The target was a Nocardioides transcriptional regulator with GAF, ATPase and Fis domains.

Target sequence: MTSGSQAERIADTARHLQETHDDPEATWQTAVEVMQESVDGCDGVGLSMVHRRREVTTVAATCDLAREADRLQYELGEGPCLDAVWERHIVRSRDLAADRRWPTWGPRVADATEARSIVCYQLFTNEDRIGALNLYSRSLDAFDDRTVEEGYAIAAHVSIAVAASQEVDALTQGLASRTVIGQATGMLMERYDLDPARAFSVLSRMSQEGNIKLRTLAEQIVEHRRDGLGEARPQQPLR

Starting minibinder: MSRKKRRKKELIEKLLTISAYIFFALAERAEDFADKNKDNPKKAQKALNFFDEHFLKPFKETVDILYEMIA

In silico complex, binder last:
């Protein structure tokens, strides 16, 4: 393999990832699948998102159970997903049919679907409500405290990823394969056999520990790539 | 590794890849915004501080947690 083969592999990987990321529905679908596979006892996941005029819809789901259970909440104007979106960071119920908080939705969803318990995670950043991730189980009391903590970590990451995606759209689209930060990250991926998230975390840590702006560090790494990756010099702290 | 454990790892790695890509773009846009507002240094620095506090710091924290889940 020639040295140009490394550059071609990096460019091809970034191009492929960019083509995937230009479809926000695929991002949302990945999130619900991650949640379902990561949380034991979970039989369905829905992702609710807030739109203009405070409308809430399910934009992704792992199965018909989750989609129908979510839909019933919106139809009835009542339910734990709506409570999570508007009121609380986490909403959970050990027994949907018997929960007095949702005297209309609870019995209706238990009759119409196999759902019996739920945990909903509000998706939010700072001041904005984004939506909710809604985890359903066919079992009563399916979500113990440890399981809820694991789901919270995934929901927190999903909140940040969705919010970041929305912010990029608001600021105008850029291609990661064309950005210097993406280029530097791709070089770290190749040099140290890291996946993109680990490579970006390394770049970010180097930026913080060296007190260098992330973009400036990335420029130094790209500029010195023939000399190796560990040689970027710290800049004066920004004022 | 069981089929379920392998699928969980694959999906988390896919999510982390997608989110890192999004963060490449956001970091560039935050710095582009700061450059476009270089004549208003407080506005430029406010944008960079907002990115650091509300996106970069939580991103790094959740990335570490998710990698621990699939270790």
């Amino acid at each position: 393999m020639t040295s140009g083969s490394q550059a071609e592999r990096i460019a091809d990987t970034a191009r492929h990832l960019q083509e995937t990321h230009d479809d926000p529905e695929a991002t949302w679908q990945t999130a619900v699948e991650v949640m379902q596979e990561s949380v034991d006892g979970c039989d369905g996941v829905g992702l609710s998102m807030v739109h203009r005029r405070r409308e809430v819809t399910t934009v992704a789901a792992t199965c018909d159970l989750a989609r129908e259970a979510d839909r019933l909440q919106y139809e009835l104007g009542e339910g734990p997903c709506l409570d999570a979106v508007w009121e609380r960071h986490i909403v959970r119920s050990r027994d949907l049919a018997a929960d007095r908080r949702w005297p209309t939705w609870g019995p209706r969803v238990a009759d119409a679907t196999e759902a019996r318990s739920i945990v909903c995670y509000q998706l939010f950043t700072n001041e904005d409500r984004i939506g909710a991730l809604n985890l359903y189980s066919r079992s009563l009391d399916a979500f113990d405290d440890r399981t809820v903590e694991e789901g919270y970590a995934i929901a927190a990451h999903v909140s940040i990823a969705v919010a970041a995606s929305q912010e990029v759209d608001a600021l105008t689209q850029g291609l990661a394969s064309r950005t210097v930060i993406g280029q530097a990250t791709g070089m770290l991926m190749e040099r140290y056999d890291l996946d993109p998230a680990r490579a970006f975390s390394v770049l970010s840590r180097m930026s913080q520990e060296g007190n260098i702006k992330l973009r400036t560090l990335a420029e130094q790494i790209v500029e010195h790539r023939r000399d190796g990756l560990g040689e970027a010099r710290p800049q004066q702290p920004l004022r | 590794m069981s089929r379920k454990k392998r699928r969980k790892k694959e999906l988390i790695e896919k999510l982390l890849t997608i989110s890192a890509y999004i963060f490449f773009a956001l970091a560039e846009r935050a710095e582009d915004f700061a450059d476009k507002n270089k004549d208003n240094p407080k506005k430029a620095q406010k944008a960079l501080n907002f990115f650091d506090e509300h996106f970069l710091k939580p991103f790094k924290e959740t990335v570490d947690i998710l990698y621990e889940m699939i270790a």

All structures and binding effects described here were predicted by computer, and none was measured in a laboratory.

## Round 1: R29Q and E31K

Together, the swaps R29Q and E31K decreased predicted affinity relative to the starting design, which remained the parent sequence. In binder helix 1, R29 had hydrogen-bonded to the backbone of target Q173, whereas Q29 bonded to target T172. E31 had bonded to the backbone of target R215, but K31 found no stable partner. The binder shifted, and its D32 lost a salt bridge to R215. Repulsion between lysine and arginine was a plausible cause, although neither swap was tested alone.

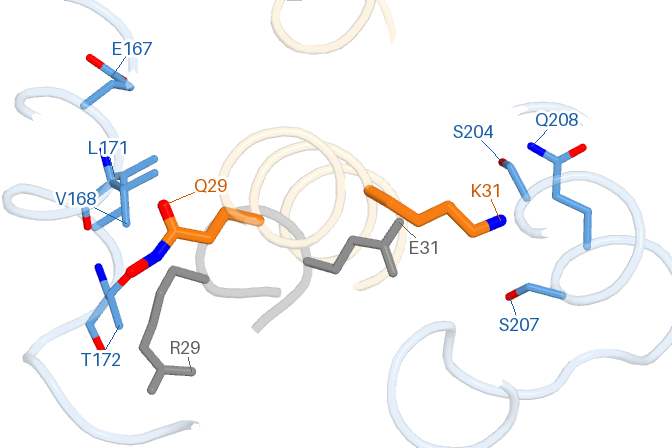
R29Q and E31K with target E167, L171 and T172, showing old side chains in gray, new ones in orange and target residues in blue. Only one of the repeated predictions is pictured each time, with dashes for its possible hydrogen bonds; the text goes by what most predictions agree on, which may be fewer bonds.

## Round 2: Y67D and M69I

Y67D with M69I, both in helix 2, was predicted to impair binding. Y67 had hydrogen-bonded to target D195 and rested against A197 and R198. Aspartate kept none of these contacts, perhaps because it was short and shared the charge of D195. Binder position 69 traded target I154 for E150, so its share of the loss was unclear.

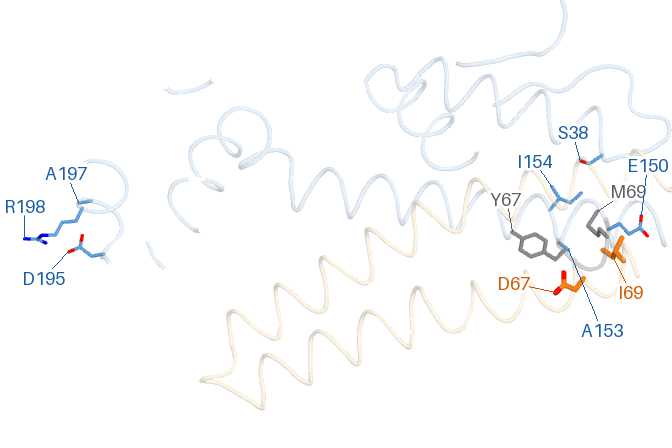
Y67D and M69I with target E150, I154, D195, A197 and R198.

## Round 3: T62D

With T62D, predicted affinity decreased sharply. In helix 2, T62 had lain against target A156 and H157 and hydrogen-bonded to the histidine. The variant could not be placed reliably on the target, suggesting that this snug site tolerated a charged carboxylate poorly.

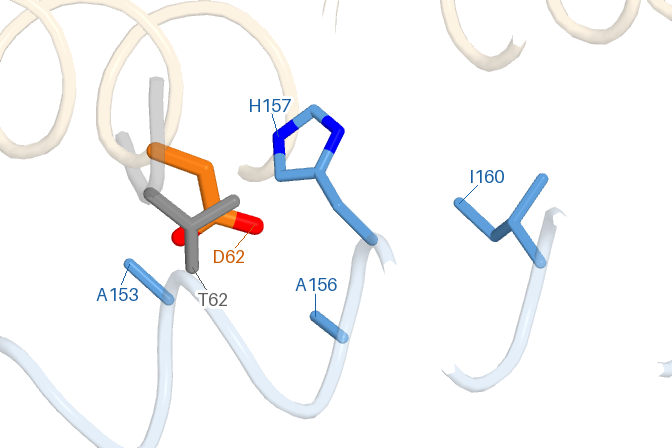
T62D with target A153, A156, H157 and I160.

## Round 4: K60S and T62E

The pair K60S and T62E was predicted to impair binding severely. In the parent sequence, K60 had hydrogen-bonded to target Q208 and T62 to target H157. The variant gave no dependable complex. K60S may have contributed, but round 3 pointed to the acid at position 62.

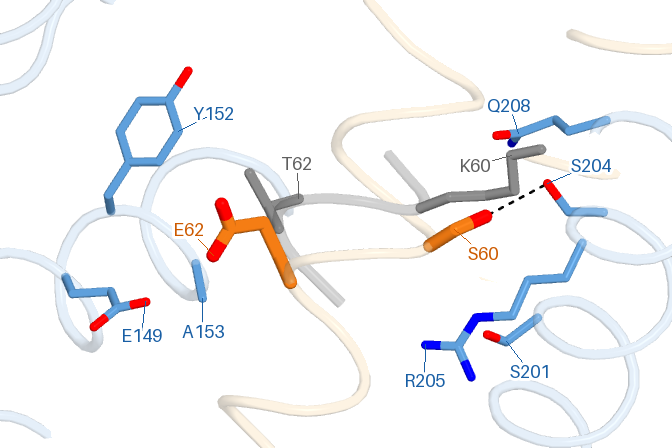
T62E and K60S with target Y152, A153, S204 and Q208.

## Round 5: L11F and K60N

Combining L11F with K60N decreased predicted affinity. L11, in helix 1, had touched target V34 and E37, while the bulkier phenylalanine kept only V34. N60 lost the hydrogen bond to target Q208. The binder also moved, separating its L15 from target V34 and its L16 from target H157. Either swap could have been responsible.

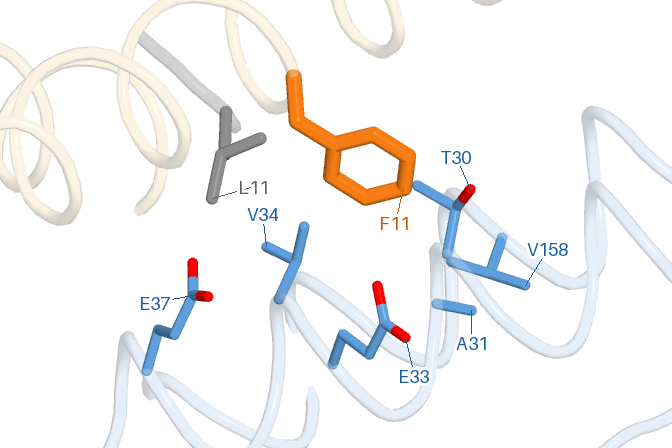
L11F with target T30, E33, V34 and E37.

## Round 6: L26A

The single swap L26A was predicted to impair binding. This helix 1 leucine had nestled against target A164, E167 and V168, whereas alanine only grazed A164 and V168. The site apparently needed a nonpolar side chain long enough to cover the target surface.

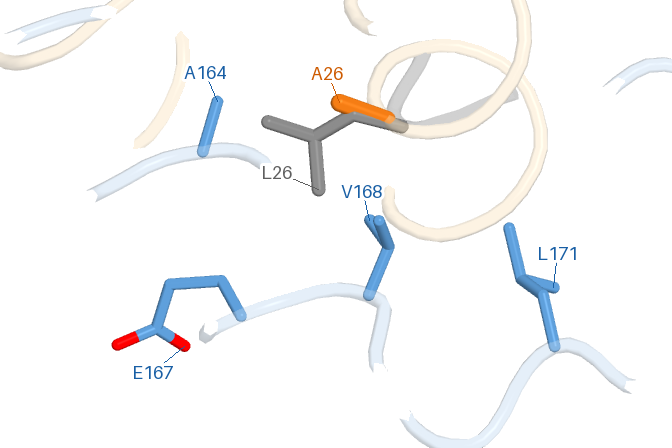
L26A with target A164, E167, V168 and L171.

## Round 7: I22G

I22G increased predicted affinity greatly, and the variant became the parent sequence. In helix 1, I22 had pressed against target A164 and S165, while glycine only brushed target L17, I160 and A164. The binder settled into a different position, where its R7 formed a salt bridge with target E33 and its L15 exchanged target V34 for I154. Glycine usually destabilizes a helix, so the gain suggested that the branched isoleucine had obstructed a better overall fit.

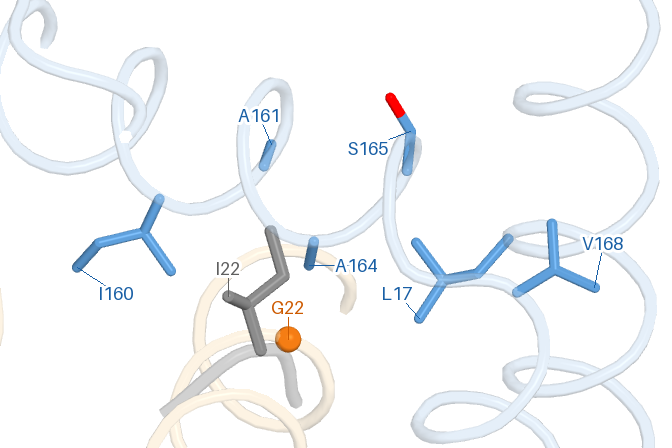
I22G with target L17, I160, A164 and S165.

## Round 8: L15H

On the I22G parent sequence, L15H caused a large decrease in predicted affinity. L15 had sat among target I154, H157 and V158. No trustworthy arrangement emerged for the variant, but a polar imidazole ring probably suited this largely hydrophobic patch poorly.

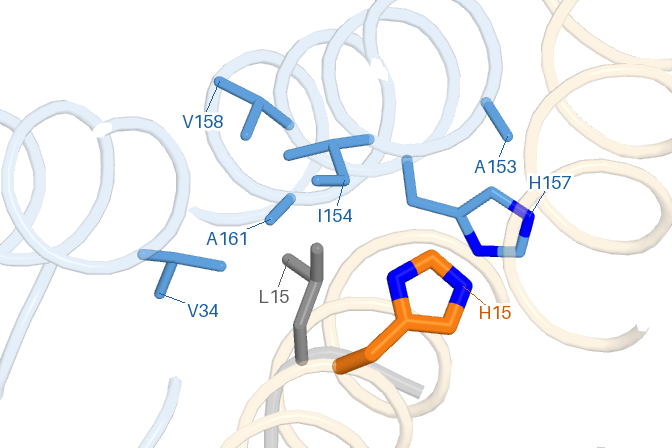
L15H, laid onto the parent's pose, with target I154, H157 and V158.

## Round 9: F24M and K60L

F24M and K60L together were predicted to impair binding. In helix 1, methionine kept the contacts of F24 with target I181, T185 and F200 but lost G182. Binder position 60 left target F200 for S201, S204 and R205. Other contacts were both gained and lost, leaving no clear explanation.

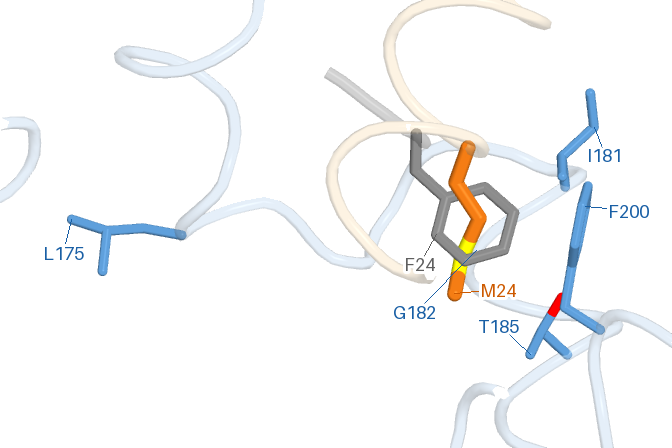
F24M with target I181, G182, T185 and F200.

## Round 10: F24L and E28D

Swapping in F24L and E28D left predicted affinity about the same, and neither was kept. L24 retained target I181 and F200 but lost G182 and T185. The shorter acid D28 still hydrogen-bonded to target S177 but gave up a salt bridge to R178. New contacts elsewhere, such as binder E31 with target R215, may have compensated.

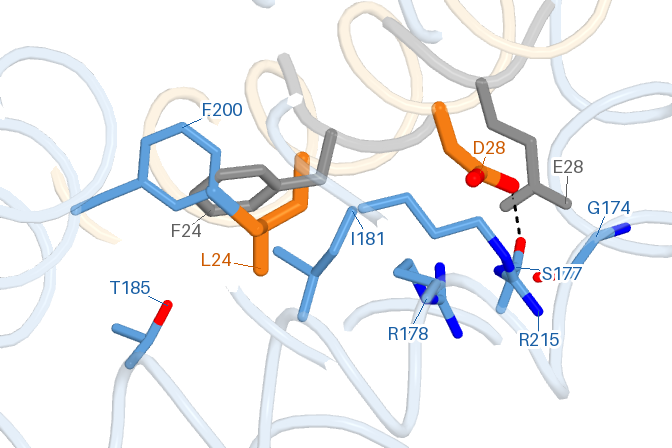
E28D and F24L with target S177, R178, I181 and F200.

## Round 11: S19I and H54W

When S19I was paired with H54W, predicted affinity decreased steeply. S19, in helix 1, had hydrogen-bonded to target H157 and touched I160, while H54, in helix 2, had leaned on target F124. The variant could not be positioned with confidence. Both swaps added bulk and one removed a hydroxyl, so crowding or the missing hydrogen bond could have been the cause.

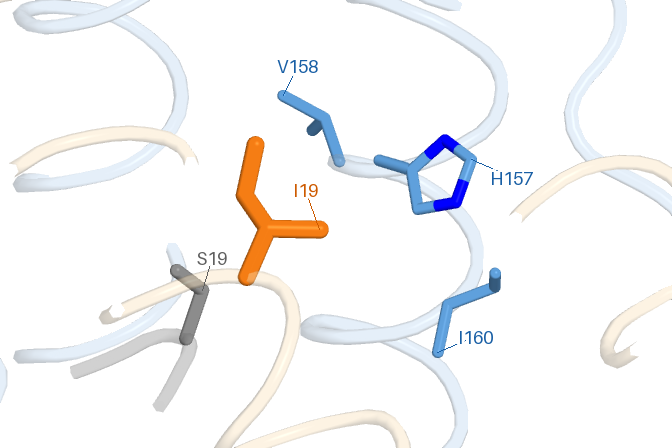
S19I with target H157, V158 and I160.

## Round 12: F50Y

F50Y made little difference to predicted binding and was not carried forward. In helix 2, F50 had lain against target F124, N126 and E127. Tyrosine met this stretch only lightly, while binder F55 gained contact with F124, possibly making up for the looser fit.

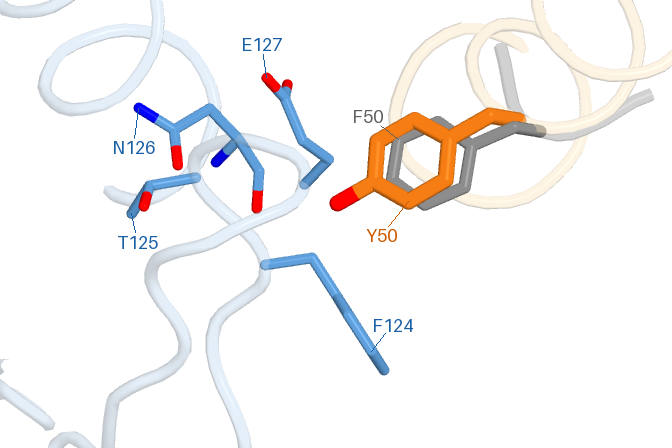
F50Y with target F124, T125, N126 and E127.

## Round 13: L11I and R29H

After L11I and R29H, predicted affinity was essentially unchanged, and the parent sequence stayed. I11 kept target E37 but lost E33 and V34. H29 only skimmed target E167, with which arginine had formed a salt bridge. These contacts were perhaps dispensable, or were offset by gains such as a salt bridge from binder K8 to target D40.

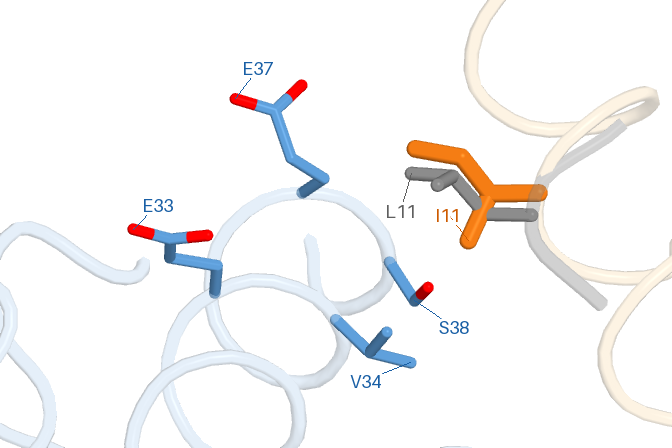
L11I with target E33, V34, E37 and S38.

## Round 14: F23A and F24M

F23A with F24M was predicted to improve binding, and both joined I22G in the parent sequence. A23 still touched target F200 despite losing its ring, and M24 held target I181, T185 and F200. Binder K8, I12 and A25 gained contacts with target D40, I154 and V168, respectively. Less bulk may have let helix 1 seat better. F24M had also been part of the losing pair in round 9, so the partner swap evidently mattered, but neither was tested alone.

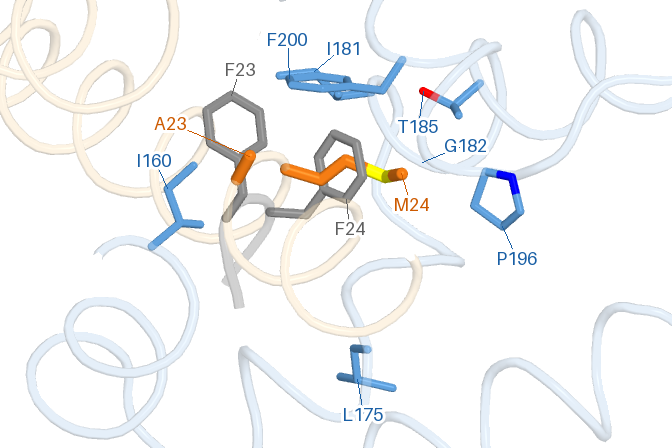
F24M and F23A with target I181, T185 and F200.

## Round 15: D52L and F59L

The helix 2 swaps D52L and F59L decreased predicted affinity. D52 had lacked a lasting partner, and L52 scarcely reached target Q208. L59 kept target H157, I160, F200 and S201 but lost A197. Leucine may have filled this broad site less fully than phenylalanine, though a cost from D52L could not be excluded.

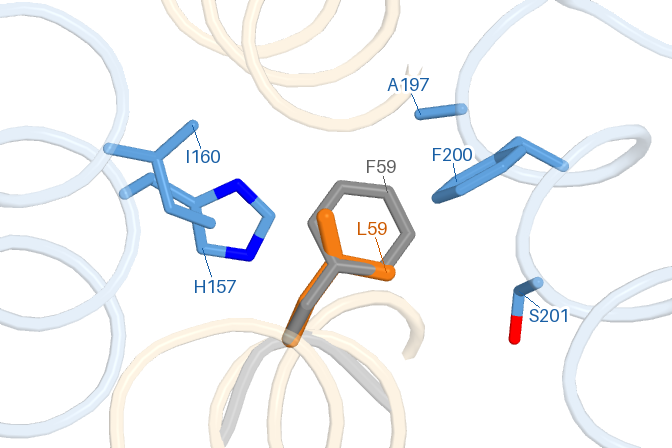
F59L with target H157, I160, A197, F200 and S201.

## Round 16: A47R

With A47R, predicted affinity held roughly steady, and the swap was dropped. Alanine, in helix 2, had hardly reached target E127, whereas arginine formed a salt bridge with it. Such pairs often add little, because both charges must give up favorable interactions with water.

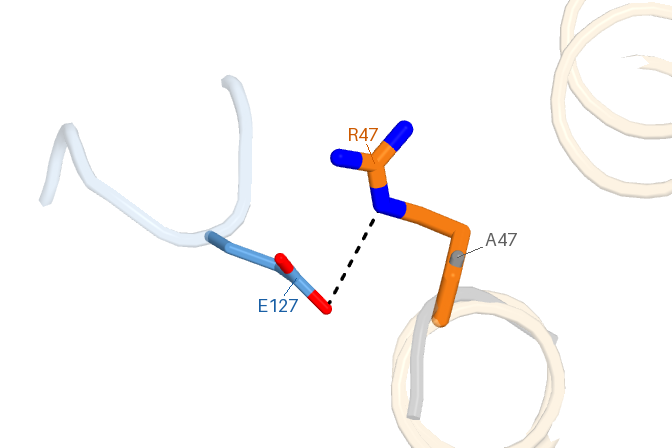
A47R with target E127.

## Round 17: K60F

K60F was predicted to leave binding about the same and was not retained. Lysine had touched target S204 and made hydrogen bonds with R205 and Q208. Phenylalanine lay against all three and S201 without those bonds, so the ring's contacts may have balanced the lost polar ones.

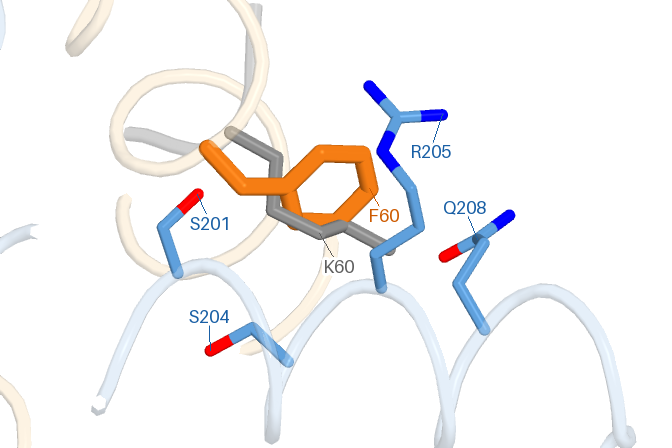
K60F with target S201, S204, R205 and Q208.

## The final design

The best variant came from round 14 and carried I22G, F23A and F24M. Its predicted affinity was far higher than that of the starting design, and its interface was modelled with confidence.

Final sequence: MSRKKRRKKELIEKLLTISAYGAMALAERAEDFADKNKDNPKKAQKALNFFDEHFLKPFKETVDILYEMIA

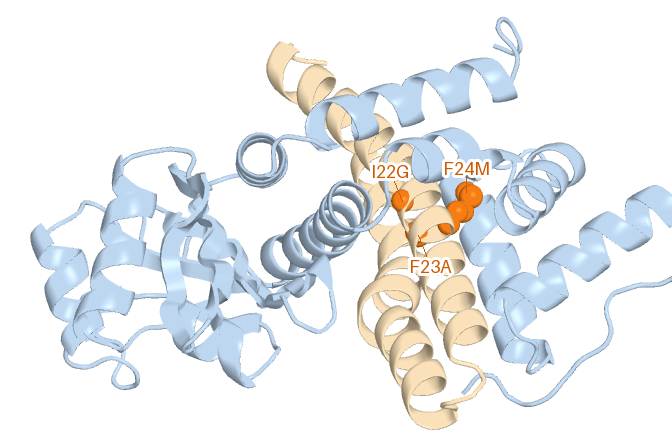
The final complex, with the target in pale blue, the binder in pale orange and side chains that differ from the start as orange spheres.

## What the target wanted from a binder

In helix 1, the predictions favored little bulk at position 22, flanked by leucines at 15 (against target I154, H157 and V158) and 26 (against target A163 and A164). Single swaps supported all three preferences. Paired swaps also favored a small A23 with a flexible, nonpolar M24 beside target F200, and were consistent with keeping a small hydrogen-bonding serine at 19. Binder acids E28, E31, D32 and D35 all formed salt bridges with target R215 in the final model, which argued against a positive charge at those positions.

In helix 2, the predictions favored a neutral T62 that hydrogen-bonded to target H157 and, less certainly, aromatic residues at 59 and 67 for the target surface around A197. Positions 47, 50 and 60 each tolerated a swap without benefit. The changes most clearly disfavored were an acid at 62, histidine at 15 and added bulk at 19 and 54 together, each of which altered a binder residue touching target H157.